Trp56 was the landmark of this site: a broad aromatic side chain on a target helix, with acidic Glu53 and basic Lys57 close by. The target was holo-[acyl-carrier-protein] synthase from Elusimicrobiota, an enzyme that loads the phosphopantetheine arm onto acyl carrier protein. Nearby, Phe13, Tyr16, Phe22, Ile26 and Phe49 formed a greasy patch edged by Arg12 and Arg25. The binder was a nanobody, numbered here sequentially along the chain rather than by an antibody scheme.

Target sequence: MNVGIDIEEVERFVKYVRDKKFLERIFAKEEISYSIPRKNVAQYLAARFAAKEAVWKALSTRNKKFTIADISVRNTKDGKPQVYIKNKKYKRIDISLSHTDKYVAAVAIAF

Starting nanobody: DVQLQASGGGSVQAGGSLRLSCVASQNLSRFSRFGWYRQVPGSQRERVALIDHLLIDYAGSVEGRFTISRDNAKNSIYLQMNNLKPEDSAVYYCRASANGAYWGQGTQVTVSS

In silico complex, binder last:
Amino acid sequence: MNVGIDIEEVERFVKYVRDKKFLERIFAKEEISYSIPRKNVAQYLAARFAAKEAVWKALSTRNKKFTIADISVRNTKDGKPQVYIKNKKYKRIDISLSHTDKYVAAVAIAF
Amino acid sequence: DVQLQASGGGSVQAGGSLRLSCVASQNLSRFSRFGWYRQVPGSQRERVALIDHLLIDYAGSVEGRFTISRDNAKNSIYLQMNNLKPEDSAVYYCRASANGAYWGQGTQVTVSS
């Protein structure tokens, strides 16, 4: 069982909200389409990045053949976050997110 | 036991350039975040630049003048500092992190008017 954690400043993502090419290098289309129509786009982008980073850290002891861009977090219809790596569902990991106006935190537990 | 060795500091006239280097004792691929910080005596360290994979951020006071980069083959992180100002004078520290954080020893940068 491995744990990854990440905390991100929401302000860090404000400048990227309109940079579609840059977002596409980091985020999956599903993450972008979920985030862009929101009131607080930067917070949603920060949450997705924090989750990707937490997952990346939680899997750091395994032979990683993927980049942070290959990780995406997509919500099910009931709002549960689900991890995908290279567009395949990754089942042996759980994540949780929390935020304030200024910060987002993510934790990932790989089992 | 990760060690970071920072170097490249020195004295330069305002408007000049310096390139800081930070060499890690282990493969950079084991870390997720790298950064440069600076500290003036009596003040807290301030974040100057971060690089997380492809995501790069700078403090507003240095944006457009400083560039962070990494070279995985040399296990090195760099800070290219252009158009230096006296306000940039500080001890500069590199930092590497994943689940824990590691700091290099500082390298002094002094910019004279």
């Amino acid at each position: 069982m491995n744990v990854g954690i990440d905390i991100e400043e929401v302000e860090r993502f404000v400048k990227y909200v309109r940079d579609k090419k840059f977002l596409e290098r980091i985020f999956a289309k599903e993450e972008i389409s979920y985030s862009i129509p929101r009131k607080n786009v930067a917070q949603y982008l920060a949450a997705r990045f924090a989750a990707k980073e937490a997952v990346w850290k939680a899997l750091s002891t395994r032979n990683k053949k993927f980049t942070i861009a290959d990780i995406s977090v997509r919500n099910t219809k009931d709002g549960k976050p689900q991890v995908y790596i290279k567009n395949k569902k990754y089942k042996r990991i759980d994540i949780s997110l929390s935020h304030t106006d200024k910060y987002v935190a993510a934790v990932a537990i790989a089992f | 036991d990760v060690q970071l060795q920072a170097s490249g500091g020195g004295s330069v006239q305002a408007g000049g350039s310096l390139r800081l280097s930070c060499v890690a004792s282990q493969n950079l691929s084991r870390f997720s975040r790298f950064g440069w910080y600076r500290q003036v005596p009596g003040s807290q360290r301030e974040r100057v630049a971060l690089i997380d994979h492809l995501l790069i951020d700078y403090a507003g006071s240095v944006e457009g003048r400083f560039t962070i980069s990494r070279d995985n083959a040399k296990n090195s992180i760099y800070l290219q500092m252009n158009n230096l100002k006296p306000e940039d004078s500080a001890v500069y520290y590199c930092r590497a992190s994943a689940n824990g954080a590691y700091w290099g020893q500082g390298t002094q940068v002094t910019v004279s008017s």

The structures are computer models, and each binding outcome was estimated from predicted interface scores; none of it has been measured. Each mutant was compared with the working design, which changed only when a mutant was predicted to be better.

The first mutant carried tyrosine in place of Phe31 (CDR1), phenylalanine in place of Leu54 (CDR2) and proline in place of Ala98 (CDR3). Phe31 had only grazed the target's Trp56, Leu54 had lain against Arg25 and Ile26, and Ala98 had made a backbone hydrogen bond to Lys57. The mutant ranked worse, and the starting nanobody remained the working design. Its modelled pose was too uncertain to show new contacts, so the cause stayed open among the three replacements.

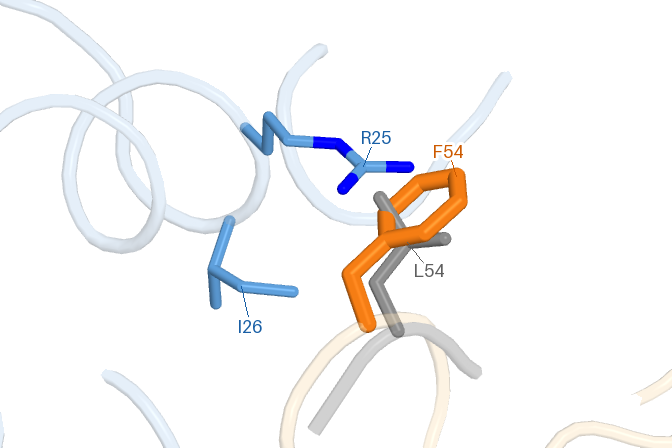
Phenylalanine (orange) in place of the binder's Leu54 (gray), with Arg25 and Ile26 of the target in blue. These views use one predicted model apiece and draw its polar contacts as dashes; the text follows the consensus of the predictions, so the two can differ.

Next came glutamine in place of Asp52, glutamate in place of Leu54 and serine in place of Ala101. In CDR2, Asp52 had paired with Arg12 and packed against Phe49, but sat near like-charged Glu8; Leu54 had touched Arg25 and Ile26. Ala101, in CDR3, had no steady contact. This mutant came out ahead in the prediction and became the working design. Gln52 hydrogen-bonded to Arg12 and Glu53 and kept Phe49, while Glu54 formed a salt bridge with Arg25 and still met Ile26. Ser101 touched nothing steadily, and Arg47 lost its salt bridge with Glu9. Better charge matching probably helped, though the edits were not separated.

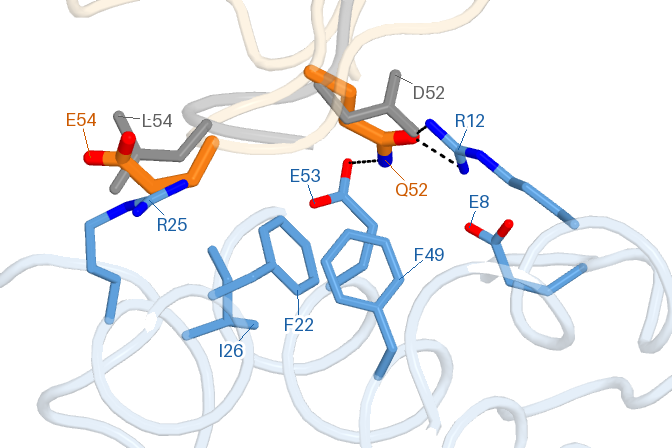
Glutamine in place of Asp52 and glutamate in place of Leu54, near Glu8, Arg12, Arg25 and Glu53 of the target.

Another mutant had alanine in place of Ser32, tyrosine in place of Leu55 and aspartate in place of Asn99. Ser32 had hydrogen-bonded to Glu53 and packed on Trp56; Leu55 had filled the patch between Arg12, Phe13, Tyr16, Phe22, Ile26 and Phe49; Asn99 had hydrogen-bonded to Ser60. It ranked far worse, and the working design stood. No reliable pose emerged, but tyrosine's polar hydroxyl may have suited the greasy patch poorly.

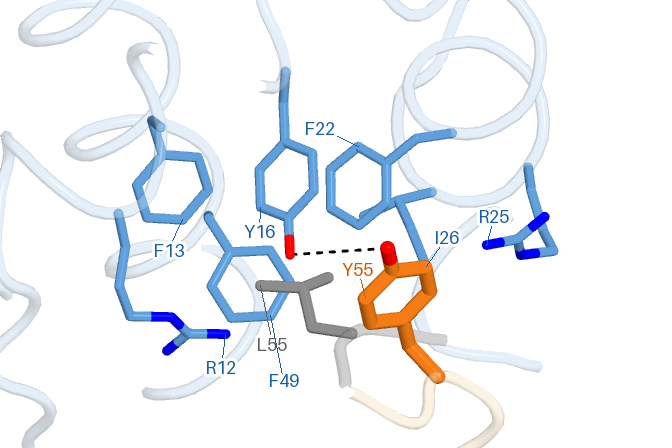
Tyrosine in place of Leu55, with the surrounding target residues Phe13, Tyr16, Phe22 and Phe49.

Isoleucine in place of Phe31, threonine in place of Ser32 and glycine in place of Asp57 were then combined. Phe31 had brushed Trp56, Ser32 had held Glu53 and Trp56, and Asp57, in CDR2, had formed salt bridges with Arg12 and Lys15. Predicted affinity decreased, so the working design was unchanged. Thr32 kept the hydrogen bond to Glu53 and the packing on Trp56, whereas Ile31 and Gly57 had no steady contact. Arg47 regained Glu9, and Gln52 reached Glu8. With contacts both lost and gained, the model did not settle the cause.

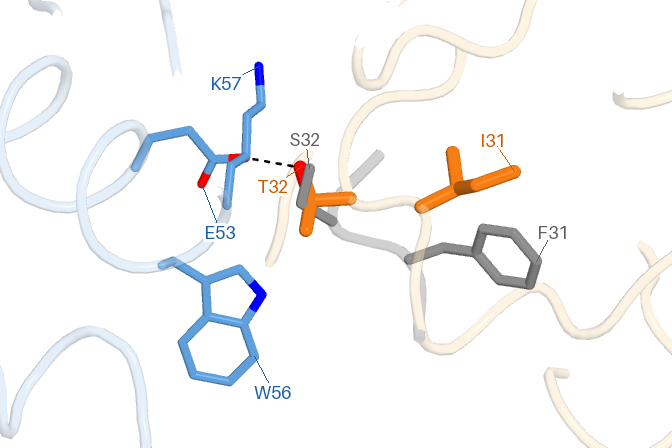
Threonine in place of Ser32 and isoleucine in place of Phe31, beside Glu53, Trp56 and Lys57.

Two CDR1 replacements followed: tyrosine in place of Arg30 and histidine in place of Arg33. Arg30 had only skimmed Trp56. Arg33 had formed salt bridges with Asp6 and Glu8, despite lying near like-charged Arg12 and Lys57. In silico the mutant underperformed the working design, which was retained. His33 merely grazed Glu53, Tyr30 had no steady contact, and Gln52 exchanged its hydrogen bond to Glu53 for one to Glu8. Histidine is smaller and usually less charged than arginine, which may explain the lost salt bridges.

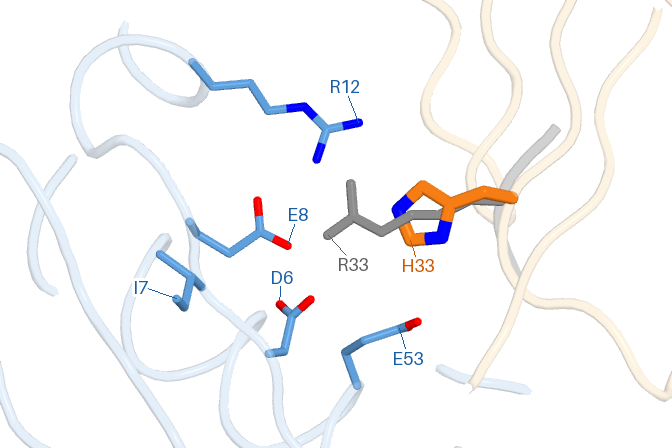
Histidine in place of Arg33, among Asp6, Glu8, Arg12 and Glu53 of the target.

The next replacements were proline in place of Glu54 and arginine in place of Gly100. Glu54 had paired with Arg25 and packed on Ile26; Gly100, in CDR3, had touched nothing steadily. This was a poorer predicted binder, and the working design carried on. Pro54 kept only Ile26, Arg100 found no partner, and His53 lost contacts with Glu53, Trp56 and Ile68. Uncharged proline could not answer Arg25, a likely part of the loss.

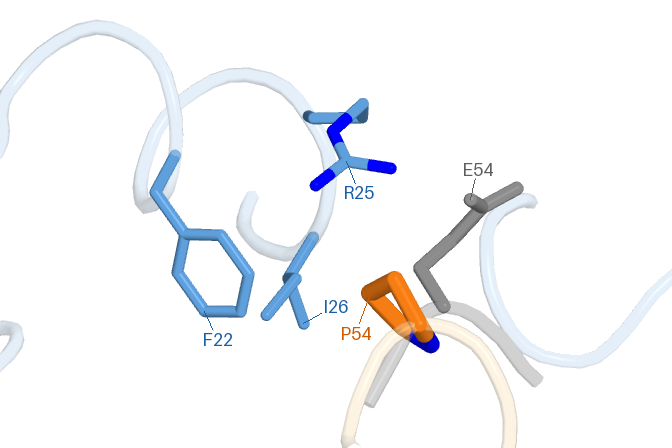
Proline in place of Glu54, with Phe22, Arg25 and Ile26 of the target.

Tyrosine in place of Ser29, histidine in place of Ser32 and histidine in place of Asn99 came together in another mutant. Ser29 had lightly touched Trp56 and Lys64, Ser32 had bonded to Glu53 and packed on Trp56, and Asn99 had bonded to Ser60. The prediction placed it far behind, leaving the working design as it was. The pose was unreliable; all three new side chains were bulkier, so crowding is possible.

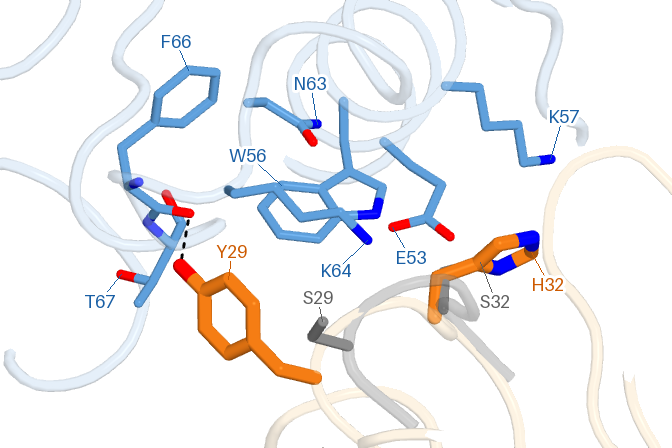
Histidine in place of Ser32 and tyrosine in place of Ser29, near Glu53, Trp56 and Lys64.

A further mutant carried asparagine in place of Arg33 and phenylalanine in place of His53. Arg33 had its salt bridges with Asp6 and Glu8; His53, in CDR2, had packed on Phe49, Trp56 and Ile68 and hydrogen-bonded to Glu53. It ranked worse and was set aside. Asn33 only skimmed Glu53 and Lys57, while Phe53 still packed on Trp56 and Ile68 but lost the hydrogen bond. Both replacements gave up a polar or charged link to an acidic residue, which probably mattered.

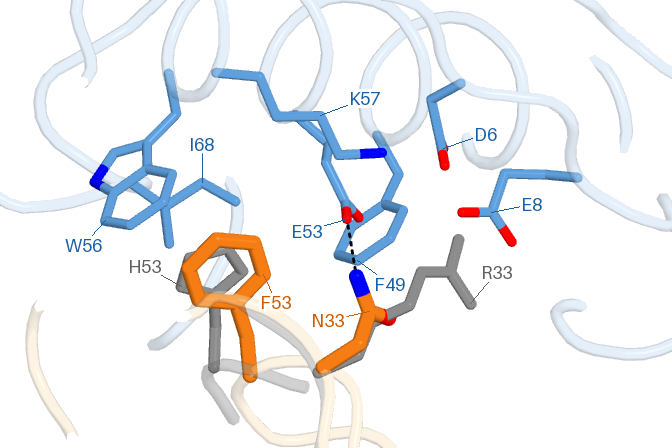
Phenylalanine in place of His53 and asparagine in place of Arg33, around Asp6, Glu8, Glu53 and Trp56.

Three CDR1 positions changed next: glycine in place of Ser29, arginine in place of Phe31 and valine in place of Ser32. Ser29 and Phe31 had made only slight contacts, whereas Ser32 had bonded to Glu53 and packed on Trp56. Again the mutant came out behind, and the working design stayed. Arg31 formed a salt bridge with Glu53 and packed on Trp56, but Gly29 and Val32 had no steady contact, Arg33 lost Asp6, and His53 lost Trp56. Valine's side chain cannot hydrogen-bond, so Ser32's link was not replaced in kind.

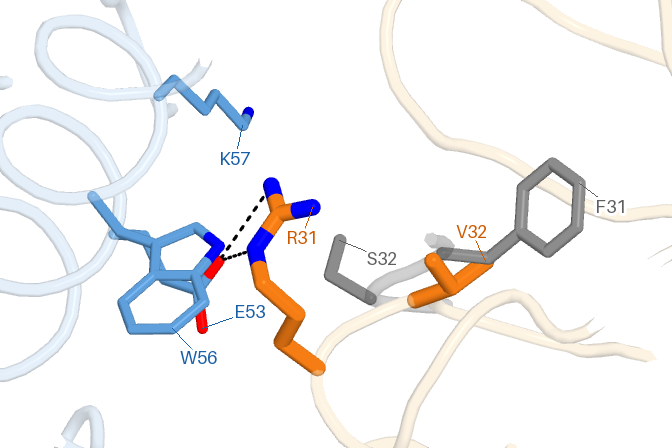
Arginine in place of Phe31 and valine in place of Ser32, near Glu53, Trp56 and Lys57, with the old binder laid onto the new pose.

Glycine in place of Ser32 was also paired with asparagine in place of Leu50. Ser32 had its contacts with Glu53 and Trp56; Leu50, in CDR2, had just touched Arg12. Predicted affinity fell, and the working design held. The model gave no dependable pose, though glycine has no side chain with which to reach Glu53.

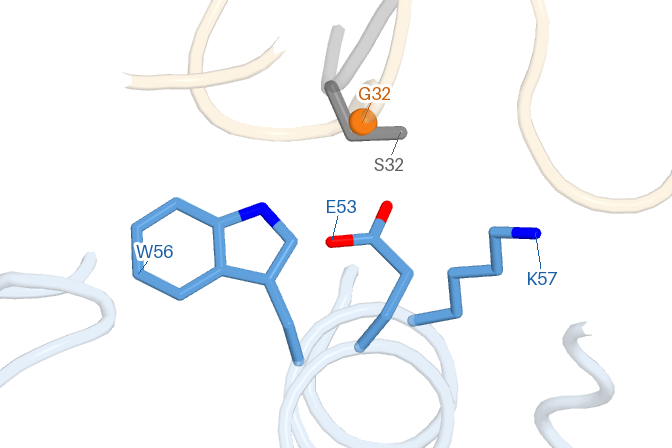
Glycine in place of Ser32, facing Glu53, Trp56 and Lys57.

Leucine in place of Phe34 and glutamate in place of Asp57 formed the next pair. Phe34, in CDR1, had no steady target contact, and Asp57 had bridged to Arg12 and Lys15. This mutant was a better predicted binder and became the working design. Glu57 kept the salt bridge with Arg12, packed on it and hydrogen-bonded to Tyr16, but lost Lys15. Leu34 remained without contact. Arg33 gained Glu53, while Glu54 lost Arg25 and Leu55 lost Arg12 and Phe13. Glutamate's longer side chain may have helped it reach Tyr16, though the benefit could not be assigned to either edit.

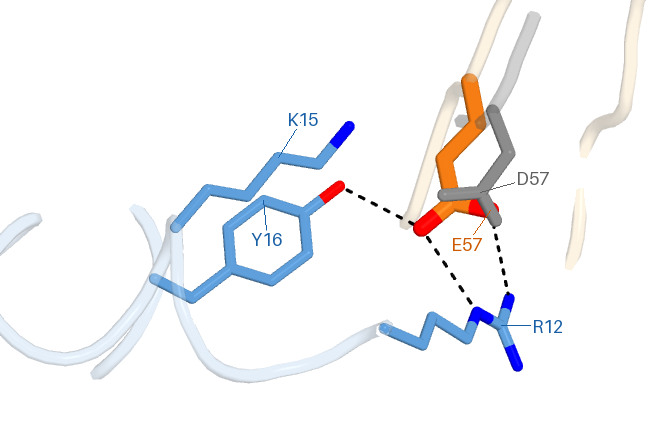
Glutamate in place of Asp57, with Arg12, Lys15 and Tyr16 of the target.

To this design came phenylalanine in place of Leu55 and arginine in place of Glu57. Leu55 now packed only on Tyr16 and Phe22, and Glu57 held Arg12 and Tyr16. The mutant outperformed its parent in silico and replaced it as the working design. Phe55 packed on Arg12, Phe13, Tyr16, Phe22, Ile26 and Phe49, while Arg57 had no steady contact. Asn27 now met Asn63, and Ser29 hydrogen-bonded to Lys64; Arg33 lost Asp6 and Glu8. The larger aromatic ring probably filled the greasy patch better, though the paired edit leaves some doubt.

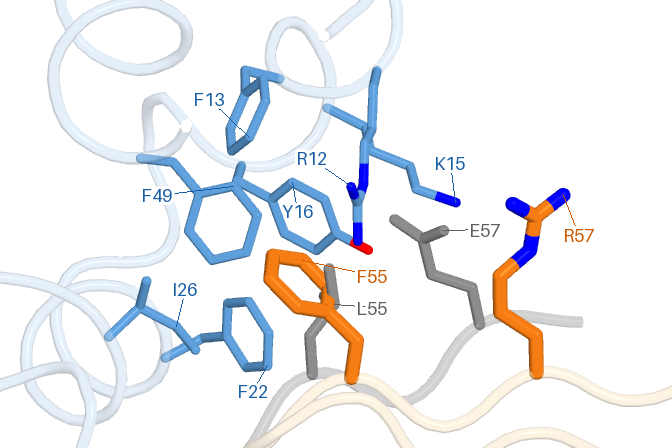
Phenylalanine in place of Leu55 and arginine in place of Glu57, near Arg12, Phe13, Tyr16, Phe22 and Phe49.

Tyrosine in place of Asn27, aspartate in place of Ser29 and isoleucine in place of His53 were tried together. Asn27 had packed on Asn63, Ser29 had bonded to and packed on Lys64, and His53 had joined Phe49, Trp56 and Ile68 to a hydrogen bond with Glu53. The result ranked far worse, and the working design was kept. No trustworthy pose was available, but isoleucine could not supply histidine's side-chain hydrogen bond.

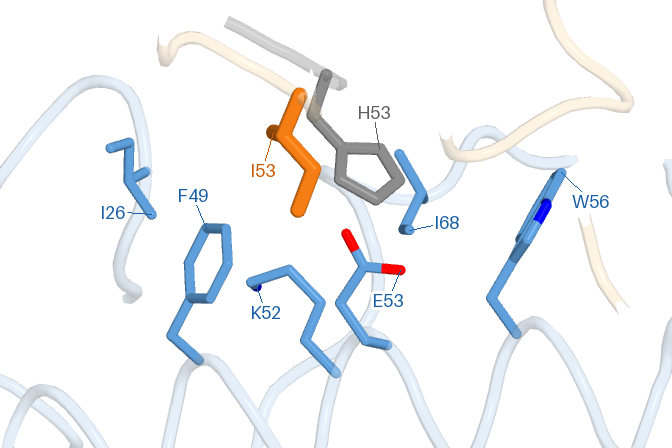
Isoleucine in place of His53, among Phe49, Glu53, Trp56 and Ile68.

Proline in place of Ser32 was then joined by valine in place of Asn99. Ser32 had bonded to Glu53 and packed on Lys57; the Asn99 side chain had hydrogen-bonded to the backbones of Val3 and Lys57. Predicted affinity decreased sharply, so neither replacement was carried forward. The pose was uncertain, yet neither new side chain can hydrogen-bond, a plausible cost at both positions.

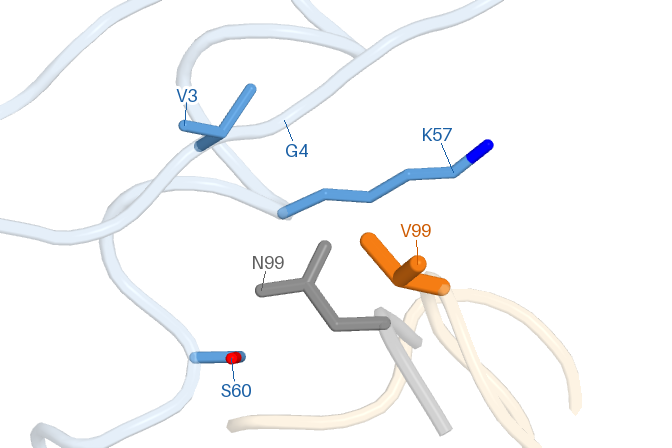
Valine in place of Asn99, laid onto the earlier design's pose beside Val3, Gly4, Lys57 and Ser60.

Another mutant placed serine at Arg33, glutamine at Phe55 and aspartate at Ala98. Arg33 had sat near like-charged Arg12, Phe55 had filled the greasy patch, and Ala98 had only grazed Lys57 and Ser60. It fell far behind in the prediction, and the working design remained. No contacts could be read with confidence; glutamine's polar side chain was probably a poor match for the patch.

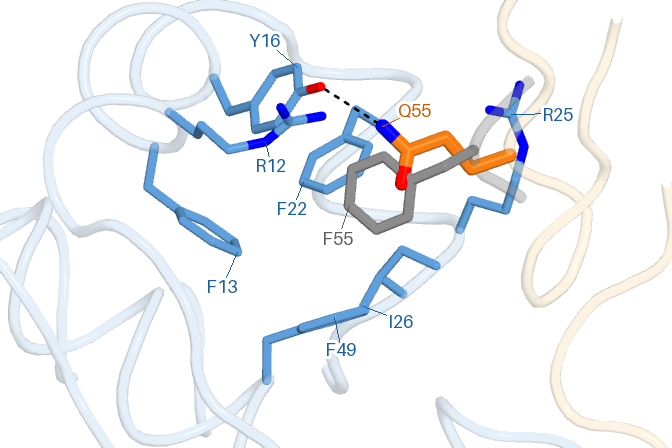
Glutamine in place of Phe55, with Phe13, Tyr16, Phe22, Ile26 and Phe49 around it.

Leucine in place of Gln52 and valine in place of Phe55 made up the next mutant. Gln52 had hydrogen-bonded to Arg12 and Glu53 and packed on Phe49; Phe55 had packed across the patch. The mutant ranked far worse, and the working design was unchanged. Leu52 kept Phe49 but lost both hydrogen bonds, while Val55 reached only Phe22, Arg25 and Ile26. Arg33 regained Asp6 and Glu8, and Arg57 met Asp19, but Asn27 and Ser29 lost their contacts. Valine's smaller side chain probably left the patch less well filled.

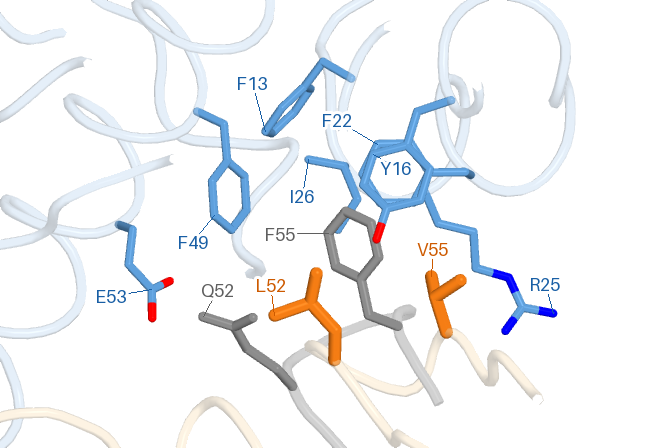
Valine in place of Phe55 and leucine in place of Gln52, near Phe13, Tyr16, Phe22, Phe49 and Glu53.

The best design overall was therefore the one with Leu34, Gln52, Glu54, Phe55, Arg57 and Ser101. It ranked far better than the starting nanobody, with a confidently predicted interface.

Final nanobody: DVQLQASGGGSVQAGGSLRLSCVASQNLSRFSRLGWYRQVPGSQRERVALIQHEFIRYAGSVEGRFTISRDNAKNSIYLQMNNLKPEDSAVYYCRASANGSYWGQGTQVTVSS

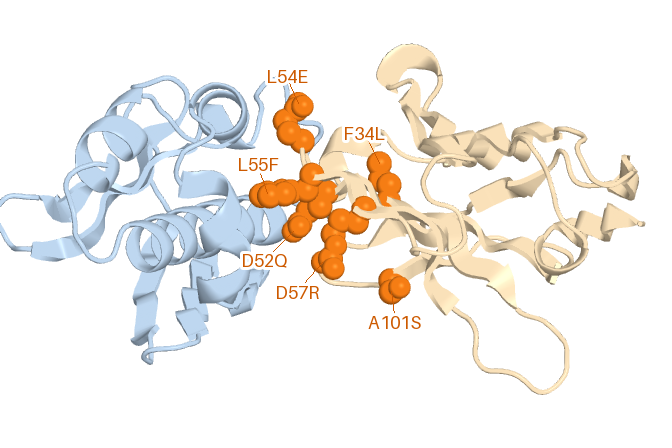
The whole final complex, with the target in pale blue, the binder in pale orange, and side chains that differ from the start as orange spheres.

For this target, the predictions favored a large, nonpolar side chain at position 55: phenylalanine served best, while mutants with tyrosine, glutamine or valine there fell far behind. Around it, they favored glutamine at 52 for Arg12 and Glu53, and glutamate at 54 for Arg25. Histidine at 53 combined packing on Trp56 with a hydrogen bond to Glu53; phenylalanine and isoleucine lacked that combination. Serine at 32 and asparagine at 99 were also best left alone, although every test there included other edits, and threonine at 32 ranked worse even with its hydrogen bond intact. In the final model, Ser29 and Arg30 extended the contact to the loop from Ser60 to Lys64. Arginine at 33 outranked its replacements, but its salt bridges came and went, so its role is less clear. Position 57 accepted either charge in improved mutants and made no steady contact in the end. The main things to avoid were polar or undersized side chains in the greasy patch, and the loss of polar partners for Glu53 and the neighboring backbone.